# Reading a Binding Face: An Antibody Fv Against a Phage Head-Tail Adaptor

The surface in question is a patch of strands and loops where prolines and tryptophans sit close to glycines, arginines and a few acids. It offers a binder flat greasy spots, exposed backbone and positive charge, all within reach of one another. It belongs to a phage head-tail adaptor from Corynebacterium, and the sequence shown may be one domain of it. Such adaptors help join a phage's capsid to its tail.

The binder is an antibody Fv, made of a heavy chain domain (VH) and a light chain domain (VL). Both the structures and the binding outcomes here are computed, not measured, and may be mistaken.

Target sequence: MIFTERITILRARIVDGEYGGKEEDWTNPVEIPVTFPVSVQPVGSEETESAASHQVSDKWRVFSEPPNLIEELRPTDRVRVDTWGGIELDVAARPLHWRTEFLAHTECDLEVIRGARRN

Starting design: VH: QVQLQESGGGLVQPRGSLKLSCAASGFTFSDYEMNWVRQAPGKGLEWVARIFNKKLDYATYYADSVRDRFTISRDDSQSMLYLQMNNLKTEDTGIYYCVRFDSDGGMDYWGQGTTLTVSS VL: DIQLTQSPSSLAVSAGEKVTMNCKSSQNSGLSLIILLLSAWYRQKPGQSPKLLIYWLSNRYSGVPDRFTGSGSGTDFTLTISSVQAEDLAVYYCKQSLGNFTFGGGTKLEIK

Numbering runs sequentially along each chain, not by an antibody scheme. On the target, the patch includes the strand residues Thr4 to Thr8, Pro42 and Trp60, and the loop from Asp82 to Gly85. The starting design has no trustworthy modelled placement on it, so its contacts cannot be read. It serves as the first running best.

## 1. Phe52→Asn in VH

What verdict would you give Phe52→Asn in VH for binding the target?

Result: Unfavourable; predicted binding goes down. The running best stays as it is. Position 52 lies in CDR-H2, and the mutation swaps a large aromatic ring for a small polar amide. Neither version has a reliable placement, so contacts cannot explain the drop. Lost greasy surface is one possible reason.

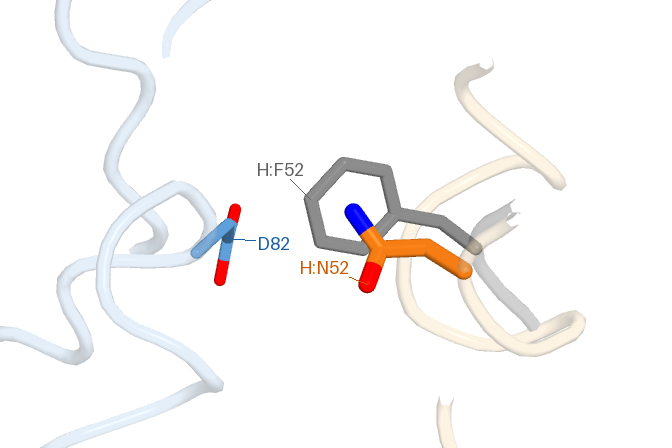
VH Phe52→Asn near target Asp82, with the old binder laid onto the new pose; old side chain gray, new one orange, target residue blue. Each close-up shows one of several predicted models, with close polar atoms joined by dashes; only those that persist from model to model count as bonds in the text.

## 2. Asp57→Trp in VH

How does the Asp57→Trp mutant of VH stack up against the running best on binding?

Result: Behind it, by prediction, so the mutation is dropped. Asp57 is also in CDR-H2. Here a compact, negatively charged side chain gives way to a bulky, uncharged one. With no dependable placement before or after, the contacts are silent. The lost charge may matter, since the target's patch carries several arginines.

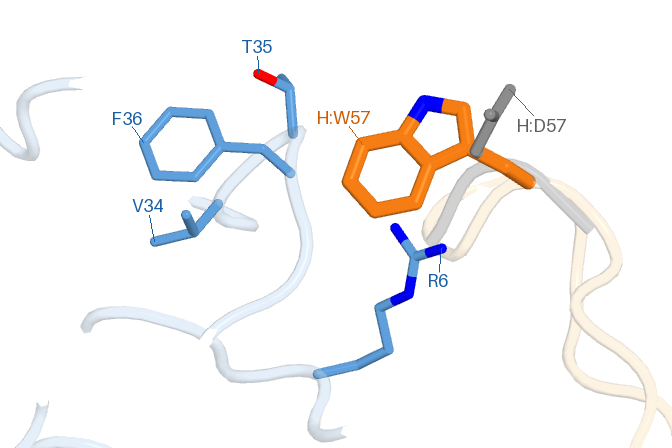
VH Asp57→Trp, with target residues Arg6, Val34, Thr35 and Phe36.

## 3. Glu33→Tyr in VH

Would Glu33→Tyr in VH likely compromise the hold of the binder on the target?

Result: Yes, the prediction is a weaker hold, and the running best is unchanged. Glu33 sits in CDR-H1. The mutation removes an acid and brings in an aromatic ring with a hydroxyl. Neither model shows a settled interface, so the cause stays open.

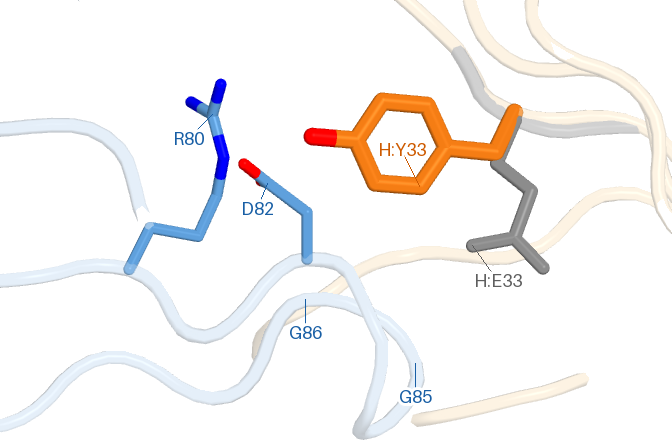
VH Glu33→Tyr, with target residues Arg80, Asp82, Gly85 and Gly86 and the old binder laid onto the new pose.

## 4. Leu56→Asn in VH

Evaluate Leu56→Asn in VH: better binder, worse binder, or equivalent?

Result: Worse binder, by prediction; the running best keeps its leucine. This CDR-H2 position goes from a greasy side chain to a polar one of similar size. No contacts can be trusted on either side of the change. The fall may reflect a need for a hydrophobic group here.

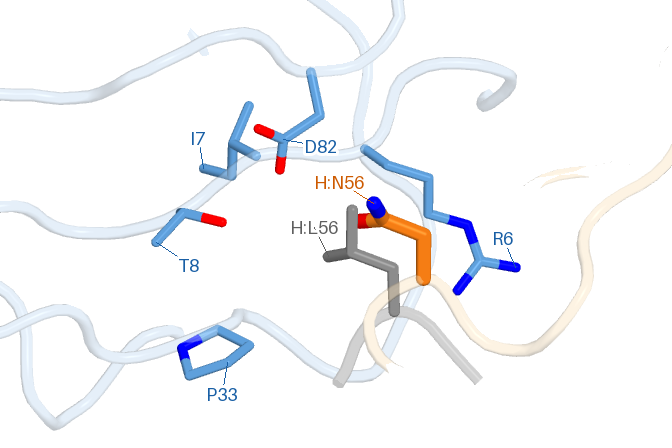
VH Leu56→Asn, with target residues Arg6, Ile7, Thr8, Pro33 and Asp82.

## 5. Lys55→Ile in VH

What verdict would you give Lys55→Ile in VH for binding the target?

Result: Unfavourable; predicted binding goes down, and lysine stays. Position 55 is in CDR-H2, where a long, positively charged side chain becomes a branched, greasy one. Once more, neither complex has a placement firm enough to show why.

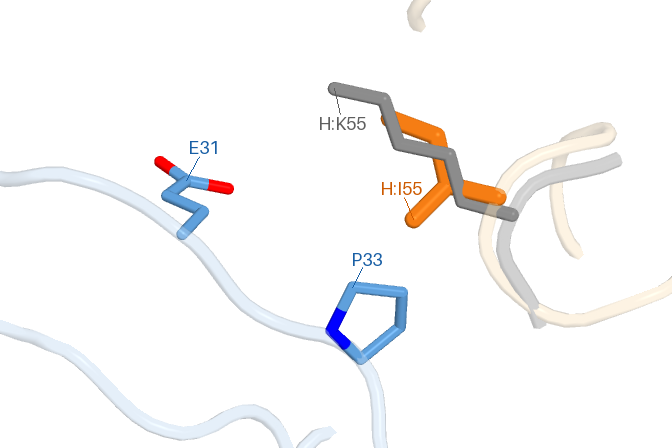
VH Lys55→Ile, with target residues Glu31 and Pro33.

## 6. Asp57→Asn in VH

How does the Asp57→Asn mutant of VH stack up against the running best on binding?

Result: Behind it, by prediction, so aspartate remains. This is a far gentler swap than tryptophan at the same position: the shape is nearly kept, and the negative charge goes. The modelled contacts are still unreadable, but the result again fits a role for the charge.

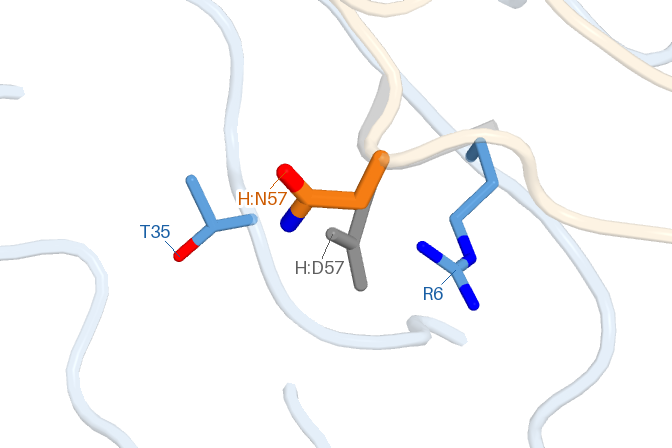
VH Asp57→Asn, with target residues Arg6 and Thr35.

## 7. Leu31→Tyr in VL

Would Leu31→Tyr in VL likely compromise the hold of the binder on the target?

Result: Unlikely; the hold is predicted to tighten, and this mutant becomes the running best. Position 31 is in CDR-L1. With leucine there, no contacts could be read. With tyrosine, the complex has a readable interface: the side chain hydrogen-bonds to the target's Gln41 and to the backbone of Val40, and lies against Pro42, Trp60 and Trp84. An aromatic ring with a polar hydroxyl probably suits this mix of greasy and polar partners.

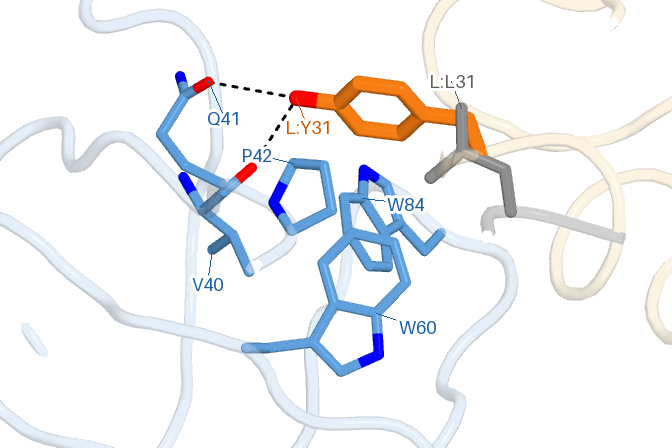
VL Leu31→Tyr, with target residues Val40, Gln41, Pro42, Trp60 and Trp84.

## 8. Leu36→Tyr in VL

Evaluate Leu36→Tyr in VL: better binder, worse binder, or equivalent?

Result: Equivalent, by prediction; the mutation is not carried forward. Residue 36 is further along CDR-L1, and neither leucine nor tyrosine there keeps a lasting contact with the target. That probably explains the flat outcome. Elsewhere, VL Tyr31 loses its hydrogen bond to the target's Gln41, with no clear change in the overall ranking.

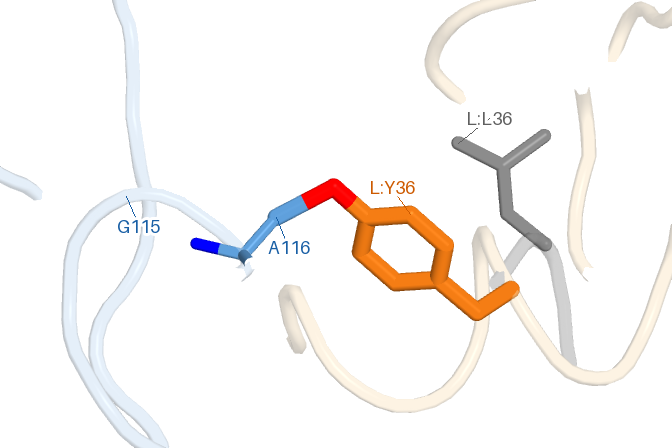
VL Leu36→Tyr, with target residues Gly115 and Ala116 and the old binder laid onto the new pose.

## 9. Lys55→Ile in VH, on the new running best

What verdict would you give Lys55→Ile in VH for binding the target, now that VL carries Tyr31?

Result: Neutral; predicted binding is flat, and lysine stays. Lys55 only grazes the target's Glu31 and Pro33, while isoleucine settles against Pro33. Three VL leucines also pick up contacts: Leu33 with Val112, Leu37 with Ile87 and Leu38 with Gly85. These gains do not show up as better predicted binding, and the contacts do not say why.

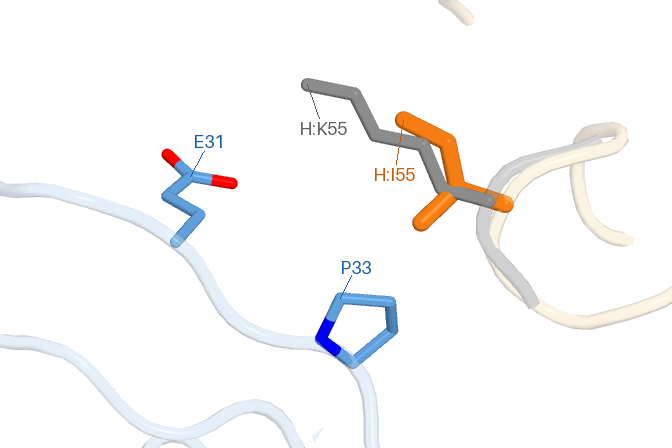
VH Lys55→Ile, with target residues Glu31 and Pro33.

## 10. Asp57→Glu in VH

How does the Asp57→Glu mutant of VH stack up against the running best on binding?

Result: Roughly level, by prediction, so aspartate stays. Asp57 makes only light contact with the target's Arg6 and Thr35, and the longer glutamate rests against Thr35. Both side chains carry a negative charge, which may be why the exchange is tolerated.

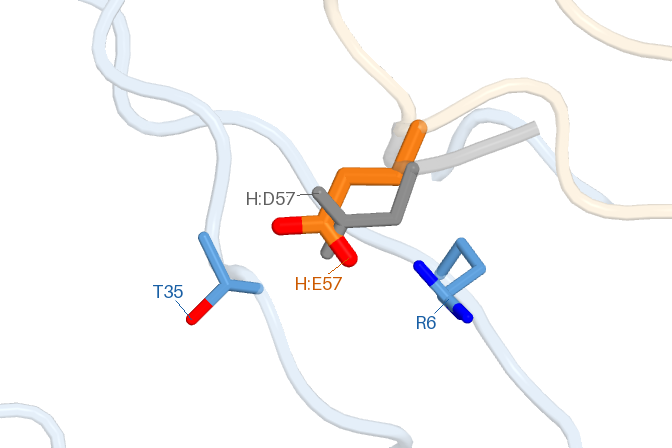
VH Asp57→Glu, with target residues Arg6 and Thr35.

## 11. Leu56→Asn in VH, on the new running best

Would Leu56→Asn in VH likely compromise the hold of the binder on the target now?

Result: Yes, and by a large predicted margin; leucine is kept. In the running best, the backbone of Leu56 hydrogen-bonds to the target's Arg6, and the residue nestles against Asp82. With asparagine, the model loses its trusted placement altogether. A greasy side chain seems to matter here, as the earlier test of this mutation also hinted.

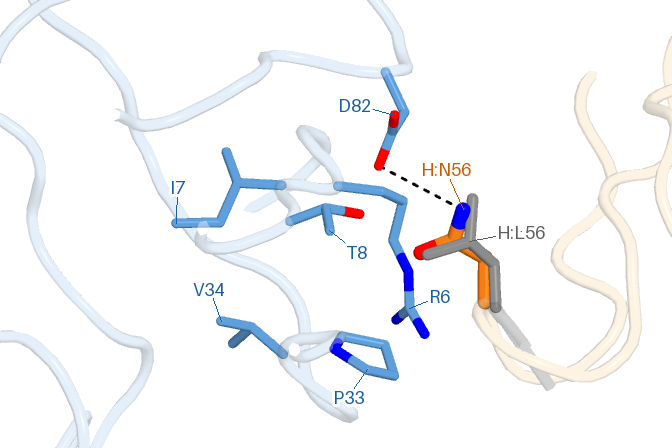
VH Leu56→Asn, with target residues Arg6, Ile7, Thr8, Pro33, Val34 and Asp82.

## 12. Asp57→Tyr in VH

Evaluate Asp57→Tyr in VH: better binder, worse binder, or equivalent?

Result: Worse binder, by a large predicted margin; aspartate stays. The original residue touches the target's Arg6 and Thr35 only lightly, yet replacing it with tyrosine leaves no reliable interface. The mutation removes the acid and adds bulk together, so this mutant cannot separate the two. Lost charge remains a reason consistent with every swap at this position.

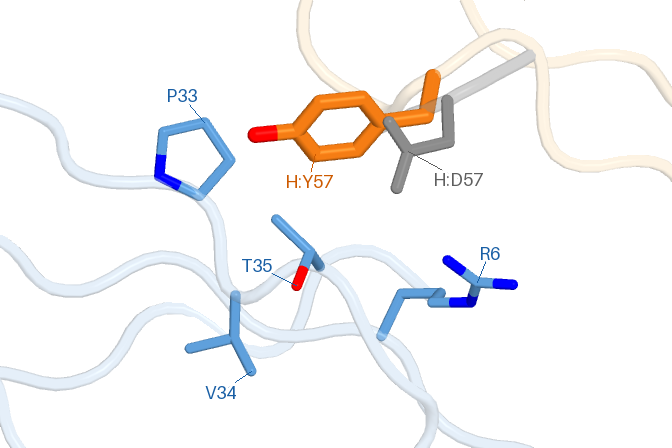
VH Asp57→Tyr, with target residues Arg6, Pro33, Val34 and Thr35.

## 13. Gly30→Ala in VL

What verdict would you give Gly30→Ala in VL for binding the target?

Result: Favourable; predicted binding goes up, and this mutant becomes the running best. Position 30 is in CDR-L1, next to Tyr31. Glycine there has slight contact with the target's Pro42 and Trp60, whereas alanine sits firmly against Pro42. Elsewhere in VL, Leu38 now meets Gly85 and Ile87, and the backbones of Ser97 and the target's Gly85 hydrogen-bond. Tyr31 gives up its bond to Gln41. The added methyl probably helps by offering proline a little greasy surface.

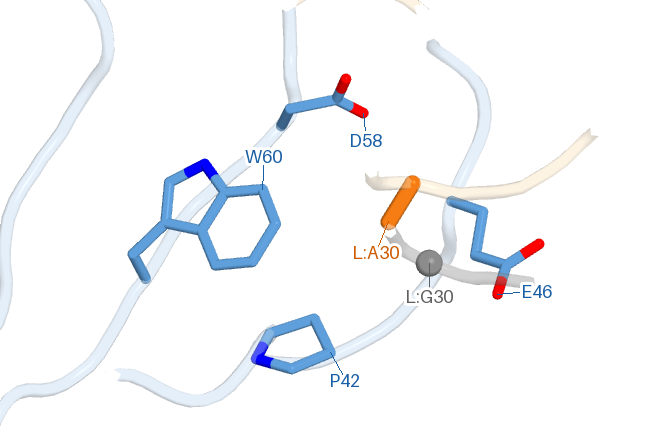
VL Gly30→Ala, with target residues Pro42, Glu46, Asp58 and Trp60.

## 14. Ser97→Asn in VL

How does the Ser97→Asn mutant of VL stack up against the running best on binding?

Result: Behind it, by prediction, so serine stays. Ser97, in CDR-L3, hydrogen-bonds backbone to backbone with the target's Gly85. Asparagine still rests against that glycine, but the hydrogen bond is gone. Its loss is a likely reason for the drop.

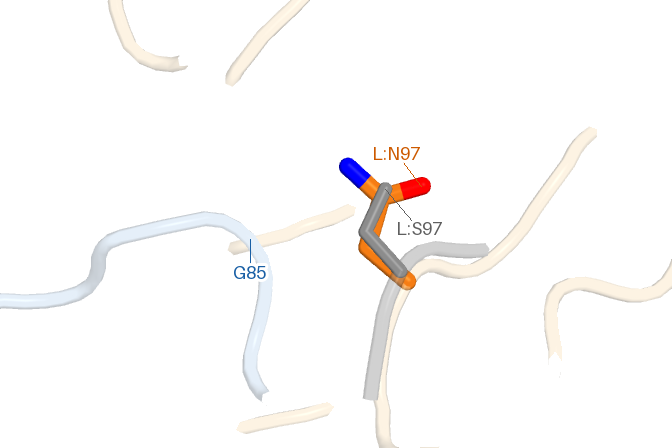
VL Ser97→Asn, with target residue Gly85.

## 15. Gly99→Thr in VL

Would Gly99→Thr in VL likely compromise the hold of the binder on the target?

Result: Unlikely; the hold is predicted to stay about the same, and glycine is kept. This CDR-L3 residue keeps its backbone-to-backbone hydrogen bond with the target's Thr83 in both versions. Threonine adds hydrogen bonds to Glu5 and Trp84 and lies along Glu5. In VH, Arg50 gains a hydrogen bond to the backbone of Thr83, and Asp104 a salt bridge with Arg118, but Asp57 loses its salt bridge with Arg6. Gains and loss may roughly cancel.

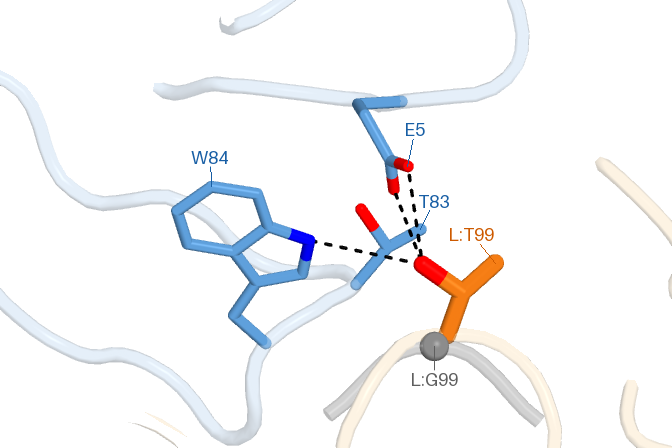
VL Gly99→Thr, with target residues Glu5, Thr83 and Trp84.

## 16. Ser103→Tyr in VH

Evaluate Ser103→Tyr in VH: better binder, worse binder, or equivalent?

Result: Better binder, by prediction, and the new running best. Ser103 is in CDR-H3 and touches only the target's Gly86. Tyrosine spreads over Arg80, Asp82, Gly85 and Gly86, and also hydrogen-bonds to Asp82. A larger aromatic side chain with a hydroxyl probably uses this patch more fully than a small serine can.

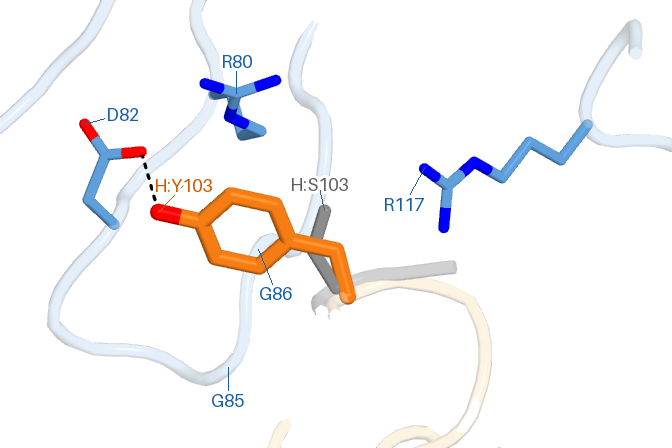
VH Ser103→Tyr, with target residues Arg80, Asp82, Gly85, Gly86 and Arg117.

## The overall best

The last running best is the overall best. It differs from the start by Leu31→Tyr and Gly30→Ala in VL and Ser103→Tyr in VH. It is predicted to bind far better than the start, through an interface the model places with confidence.

Final design: VH: QVQLQESGGGLVQPRGSLKLSCAASGFTFSDYEMNWVRQAPGKGLEWVARIFNKKLDYATYYADSVRDRFTISRDDSQSMLYLQMNNLKTEDTGIYYCVRFDYDGGMDYWGQGTTLTVSS VL: DIQLTQSPSSLAVSAGEKVTMNCKSSQNSAYSLIILLLSAWYRQKPGQSPKLLIYWLSNRYSGVPDRFTGSGSGTDFTLTISSVQAEDLAVYYCKQSLGNFTFGGGTKLEIK

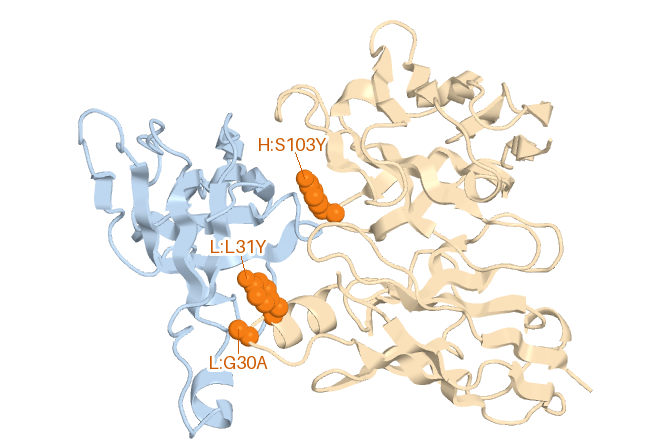
The whole final complex, with the target in pale blue, the binder in pale orange, and the side chains that differ from the start as orange spheres.

## What this target wants from a binder

The predictions favor tyrosine at two positions. In VL, Tyr31 lies against the target's Pro42, Trp60 and Trp84; in VH, Tyr103 covers the loop around Asp82 to Gly86. Each was tested alone against a single alternative, so the preference is over leucine and serine respectively. Beside Tyr31, a small alanine at position 30 is favored over glycine.

CDR-H2 wants two different things side by side. Position 56 favors greasy leucine, and polar asparagine does worse both times it is tried. Position 57 favors an acid: glutamate matches aspartate, while asparagine, tryptophan and tyrosine all fall behind. In the final model, Asp57 forms a salt bridge with the target's Arg6. Phe52 also appears worth keeping, though its asparagine swap was judged only on the unsettled start.

In CDR-L3, backbone contacts deserve protection. Ser97 is favored over asparagine, whereas position 99 accepts glycine or threonine.

Some positions give weaker lessons. Isoleucine for Lys55 in VH looks worse on the start but level once VL Tyr31 is present, so context matters. Glu33 in VH is favored over tyrosine for no visible reason, and VL position 36 seems indifferent. Other contacts in the final model, such as VL Leu38 against Trp84 and VH Asp104 with Arg117, are plausible supports that no mutation here tests.

What to avoid, on these predictions, is removing the acid at VH 57, putting a polar side chain at VH 56, or assuming that extra contacts always mean tighter binding.